The target is Evasin-4, from Rhipicephalus sanguineus.

Target sequence: EVPQMTSSSAPDLEEEDDYTAYAPLTCYFTNSTLGLLAPPNCSVLCNSTTTWFNETSPNNASCLLTVDFLTQDAILQENQPYNCSVGHCDNGTCAGPPRHAQCW

Starting minibinder sequence: QREVTRIFSLEEIARELREESGLRDPRKLRWFARQIARDVRRGRSFSEIREAKEEVAREARRAGFSEEEVRRLLRARERVLDSRQREILGQ

In silico complex, binder last:
Amino acid sequence: EVPQMTSSSAPDLEEEDDYTAYAPLTCYFTNSTLGLLAPPNCSVLCNSTTTWFNETSPNNASCLLTVDFLTQDAILQENQPYNCSVGHCDNGTCAGPPRHAQCW
Amino acid sequence: QREVTRIFSLEEIARELREESGLRDPRKLRWFARQIARDVRRGRSFSEIREAKEEVAREARRAGFSEEEVRRLLRARERVLDSRQREILGQ
């Protein structure tokens, strides 16, 4: 068997090499005074082009444990920081011990 | 909210694979790099890309890679995925 593979029959992909090989990945986090935070389930929302999917944060990544419910009034005012607790991801779950922070 | 963006370019991934594997064949390096970039563009998570390791290995062997080349490139692939995951998700 010859490496048929990429037999010339895949030229469409070859002609789009630069475009198909440029794969941006954008992921979304919460800002905090202790850095960027993954969500409480350590499942970060990401977008590759038009496709949305979730990535699991690696162990020890910072994550949002809790938010202060009194912060709801601050959220309604937009751009107001709110109290939050920061943990670390452990096998896909945000775990303590908590650290106090401001989030926005 | 804060967004973090990273680009998985074919040329950069191939260079990293060369550095991590020690292999010099640019066609084989680009072939492996293309598999990674394509999976990312399709919206596969890092976990799903890692789970495809055996499929990539079988395809590489069918395309004429030696067993040693496959072993080295799979190890390099894992390191590239780890590095990119830390850059995007380990903050």

Every structure and binding outcome here is computed rather than measured.

## Trial 1: Positions 45 and 89

We begin with two binder swaps, Ser45→Tyr and Leu89→Ile, and I'd sum up predicted binding as far worse. In the parent, our best design so far, loop residue Ser45 grazes target Phe53, while Leu89 rests against target Val44, Glu55 and Pro58. The variant cannot be placed reliably, so I can't blame either swap individually.

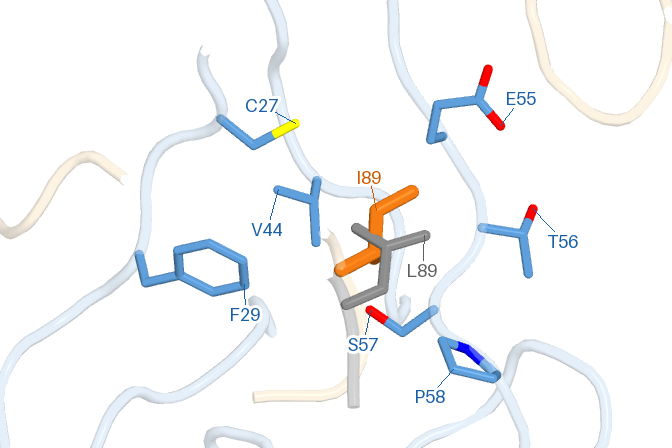
Leu89→Ile, with the old side chain gray, the new one orange, and target residues including Val44, Glu55 and Pro58 blue. Each close-up shows one of several predicted models, with close polar atoms joined by dashes; the discussion ignores those that don't recur across predictions.

## Trial 2: Positions 5 and 37

Thr5→Arg with Ala37→Tyr renders the modelled binder far less sticky. The parent's strand residue Thr5 hydrogen-bonds to target Thr26, and Ala37, in helix 2, brushes target Thr20 and Ala23. A lost bond or a crowded ring could be responsible, but we have no trustworthy pose to check.

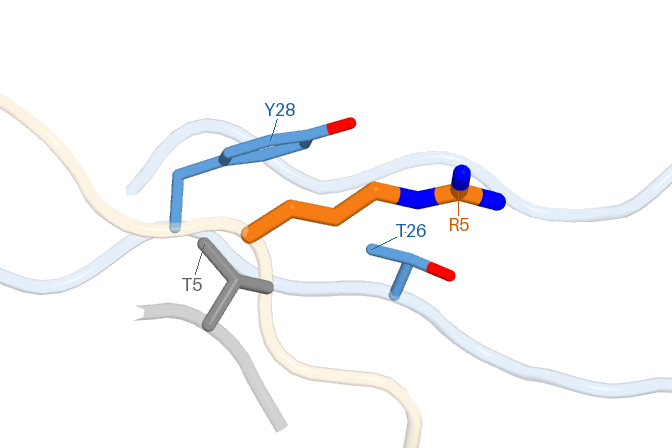
Thr5→Arg near target Thr26 and Tyr28, with the old binder overlaid on the new pose.

## Trial 3: Position 43

Predicted binding under Gly43→Leu is severely impaired. This loop glycine skims target Ser48, Thr51 and Phe53. Leucine may be too bulky or restrict the turn, though without a dependable model of the complex, that remains inference.

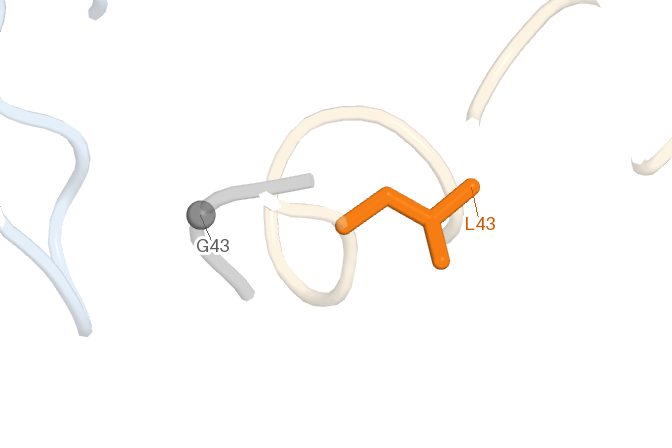
Gly43→Leu, with the old binder overlaid on the new pose and no target residue near enough to draw.

## Trial 4: Position 37

In terms of predicted binding, Ala37→Ile is a slight improvement over the parent. Where alanine hardly reaches the target, isoleucine packs against its Thr20 and Tyr22, and binder Arg41 gains contact with target Ala23. The branched hydrophobic side chain probably fills spare room. We carry it forward.

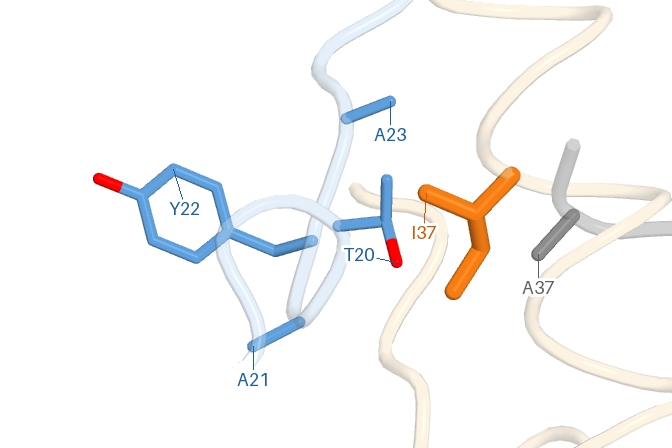
Ala37→Ile beside target Thr20, Tyr22 and Ala23.

## Trial 5: Position 3

The expected effect of Glu3→Lys is that binding gets neither stronger nor weaker. Both side chains lie against target Thr26 and Tyr28, suggesting that charge matters little at this strand position. We keep glutamate.

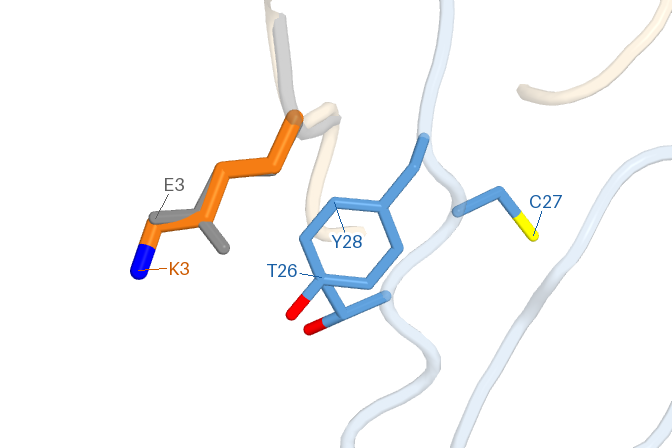
Glu3→Lys beside target Thr26 and Tyr28.

## Trial 6: Position 91

Under Gln91→Leu, the modelled interaction is essentially unaffected. This parent's terminal glutamine has no lasting partner, whereas leucine meets target Phe29 and Leu36. That hydrophobic match may count for little on a mobile chain end. Glutamine stays.

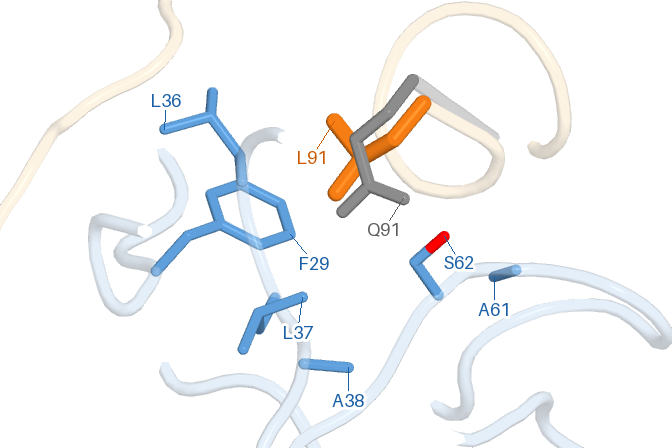
Gln91→Leu near target Phe29 and Leu36.

## Trial 7: Positions 42 and 43

If I had to sum up the prediction for Arg42→Asn with Gly43→Val, it'd be slightly worse. The original residues only graze the target. Now Asn42 hydrogen-bonds to target Thr50, while Val43 touches target Phe53 and bonds through its backbone to target Ser48 and Thr51. However, binder Arg41 loses its packing against target Ala23. That loss, or loop strain, may outweigh the gains, and we keep the parent.

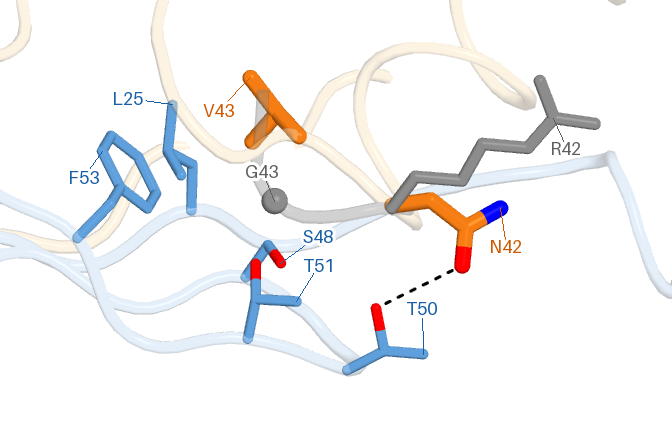
Arg42→Asn and Gly43→Val near target Ser48, Thr50, Thr51 and Phe53.

## Trial 8: Positions 7 and 40

Ile7→Tyr with Val40→Ile leaves the modelled binder about as sticky as before. Strand position 7 still covers target Tyr22 and Pro24. In helix 2, position 40 keeps its backbone bond to target Ser48 but stops packing against target Ala23. The extra bulk apparently buys nothing, and neither swap is kept.

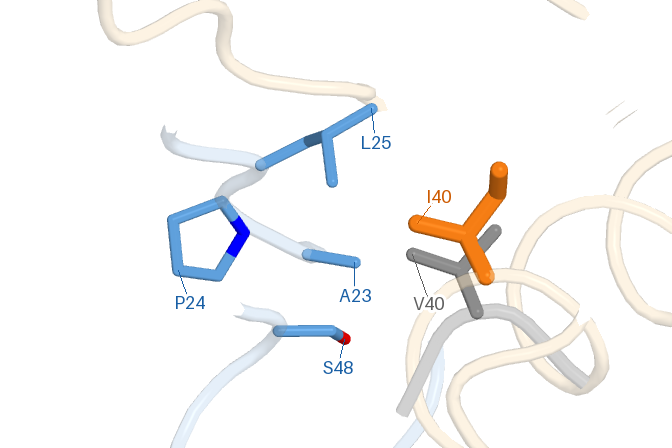
Val40→Ile near target Ala23, Leu25 and Ser48.

## Trial 9: Position 37

Computed binding under Ile37→Gln is impaired. Glutamine trades isoleucine's packing against target Thr20 and Tyr22 for contact with Tyr19 and Ala23, and hydrogen-bonds to the target backbone at Tyr19 and Thr20. Binder Leu10 also shifts its backbone pairing from target Ala21 to Thr20. The new bonds may not repay the cost of burying a polar amide. Isoleucine stays.

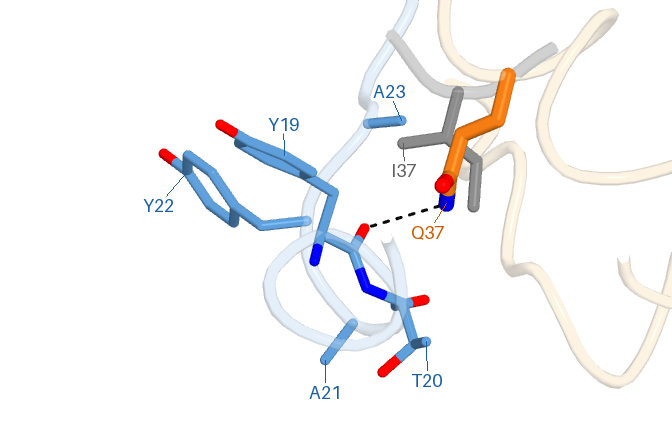
Ile37→Gln among target Tyr19, Thr20, Tyr22 and Ala23.

## Trial 10: Positions 3 and 88

Glu3→Ile with Ile88→Trp is a large predicted step backward. Position 3 keeps target Thr26 and Tyr28 as neighbours, and position 88, in helix 4, keeps target Leu25 and Cys27. But binder Phe46 loses target Leu25, and binder Leu89 loses target Val44. I suspect tryptophan pries this hydrophobic cluster apart, although the paired swaps prevent a firm assignment.

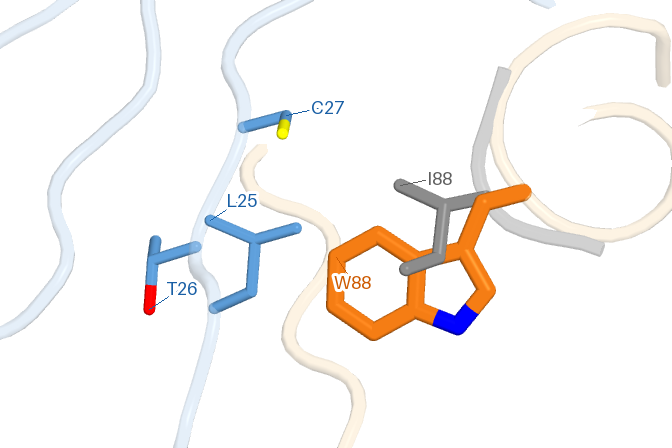
Ile88→Trp beside target Leu25 and Cys27.

## Trial 11: Position 63

With Ala63→Arg, binding is expected to stay about level. In helix 3, alanine brushes target Ser9, and arginine merely brushes target Leu13 instead. This position seems too peripheral to matter much, so the parent stands.

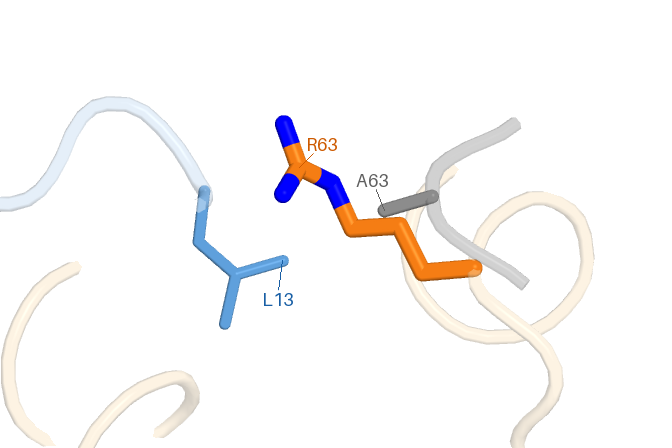
Ala63→Arg near target Leu13.

## Trial 12: Positions 9 and 88

Under Ser9→Lys with Ile88→Leu, the predicted interaction is favoured. Binder position 9 still only skims target Ala21 and Tyr22, and position 88 still meets target Leu25 and Cys27. Elsewhere, binder Gln85 gains a hydrogen bond to target Thr56's backbone, while binder Phe8 loses packing against target Ala23. Leucine's shape may seat helix 4 better, but neither swap is isolated. Both go forward.

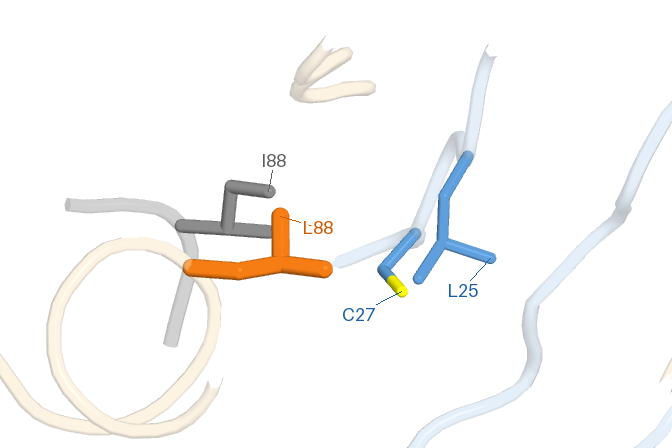
Ile88→Leu beside target Leu25 and Cys27.

## Trial 13: Position 85

In a word, the prediction for Gln85→Glu is neutral. Glutamate lacks the amide's hydrogen-bond donor, and the bond to target Thr56's backbone disappears. That bond therefore seems to contribute little. We retain glutamine.

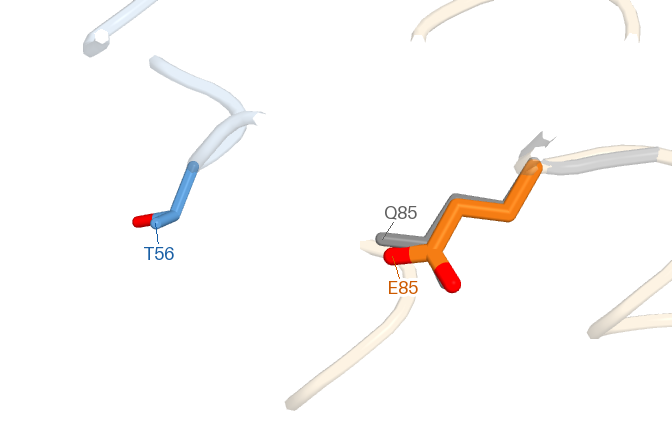
Gln85→Glu near target Thr56, with the old binder overlaid on the new pose.

## Trial 14: Positions 34 and 88

Arg34→Thr with Leu88→Phe makes the modelled binder no more or less sticky. Threonine, in helix 2, preserves contact with target Thr20, and phenylalanine with target Leu25 and Cys27, though binder Leu89 loses target Val44. An aromatic ring thus seems tolerable at position 88, at least in this pairing. Neither swap is kept.

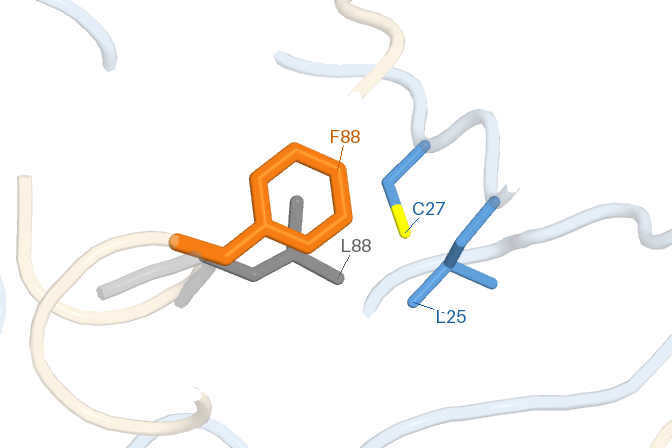
Leu88→Phe beside target Leu25 and Cys27.

## Trial 15: Position 46

Predicted binding under Phe46→Val is greatly impaired. From helix 3, phenylalanine presses against target Leu25 and Glu55, and its backbone hydrogen-bonds to that glutamate. Valine scarcely reaches either, probably leaving a hollow where the ring sits. Phenylalanine stays.

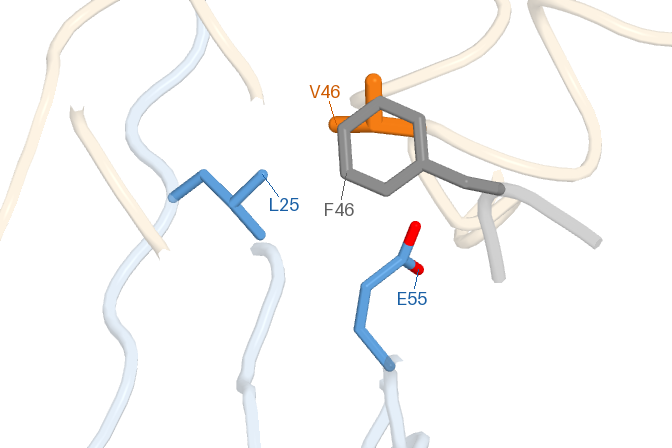
Phe46→Val beside target Leu25 and Glu55.

## Trial 16: Position 10

For computed binding, Leu10→Ala is neither a gain nor a loss. In helix 1, both residues touch target Ala21 and pair with it backbone to backbone. That bond needs no long side chain, which may explain the tolerance. We keep leucine.

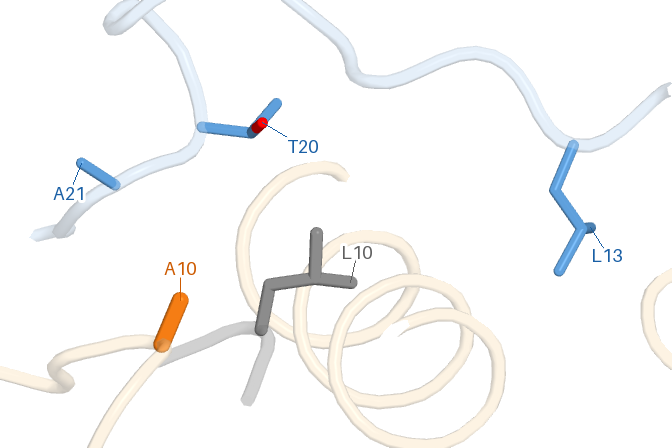
Leu10→Ala near target Leu13, Thr20 and Ala21.

## Trial 17: Position 9

The expected effect of Lys9→Asn is that binding gets weaker. Both residues only graze target Ala21 and Tyr22, so local contacts don't explain it. Binder Gln85 loses its bond to target Thr56, but that looked dispensable earlier. Perhaps lysine's positive charge suits the target's acidic stretch from a distance. Lysine stays.

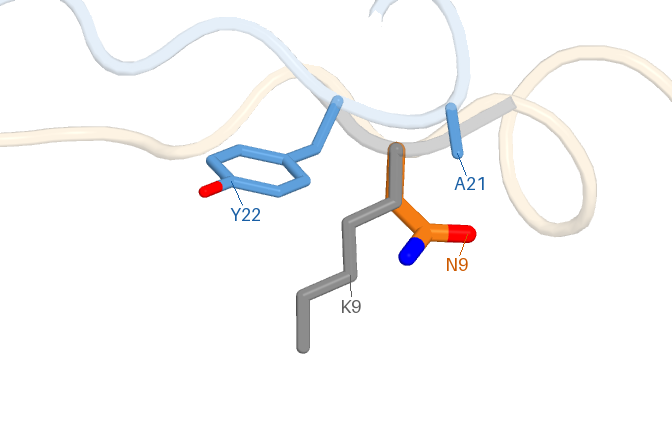
Lys9→Asn near target Ala21 and Tyr22, with the old binder overlaid on the new pose.

## Trial 18: Position 90

Under Gly90→Met, the modelled interaction is slightly favoured. Glycine, in the binder's tail, hardly contacts target Pro58 and Ala61, while methionine nestles against both and Asn60. Binder Gln85 also gains packing with target Pro58, and binder Gln91 with target Phe29. The flexible hydrophobic side chain may help settle the tail, and we keep it.

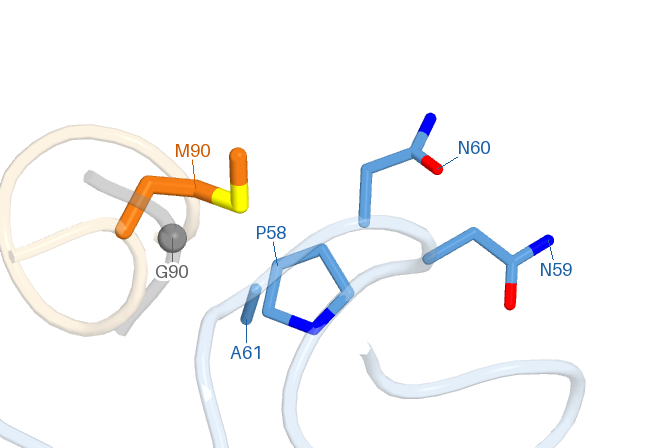
Gly90→Met beside target Pro58, Asn60 and Ala61.

## What the predictions favour

The best design of the series carries Ser9→Lys, Ala37→Ile, Ile88→Leu and Gly90→Met, and its predicted binding is far better than the starting design's.

Final sequence: QREVTRIFKLEEIARELREESGLRDPRKLRWFARQIIRDVRRGRSFSEIREAKEEVAREARRAGFSEEEVRRLLRARERVLDSRQRELLMQ

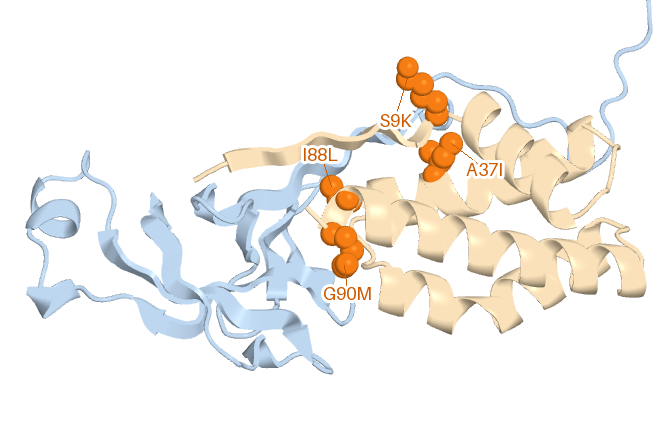
The final complex, with the target pale blue, the binder pale orange and the swapped side chains as orange spheres.

So what does Evasin-4 want? The predictions favour a binder whose backbone at positions 2, 4, 6, 8 and 10 pairs with target Phe29, Cys27, Leu25, Ala23 and Ala21, with Arg41 hydrogen-bonding to the target backbone nearby.

Around that, they favour well-sized hydrophobic side chains on the binder: phenylalanine at 46 and leucine at 88 over target Leu25, isoleucine at 37 against target Thr20 and Tyr22, and leucine at 89 and methionine at 90 around target Pro58. Lysine is preferred to asparagine at binder position 9, while positions 3, 10, 63, 85 and 91 tolerate the single swaps tried.

They argue against shrinking binder Phe46 to valine, putting glutamine at 37 or replacing Gly43 with leucine, and less certainly against tryptophan at 88. Extra hydrogen bonds alone do not ensure better predicted binding.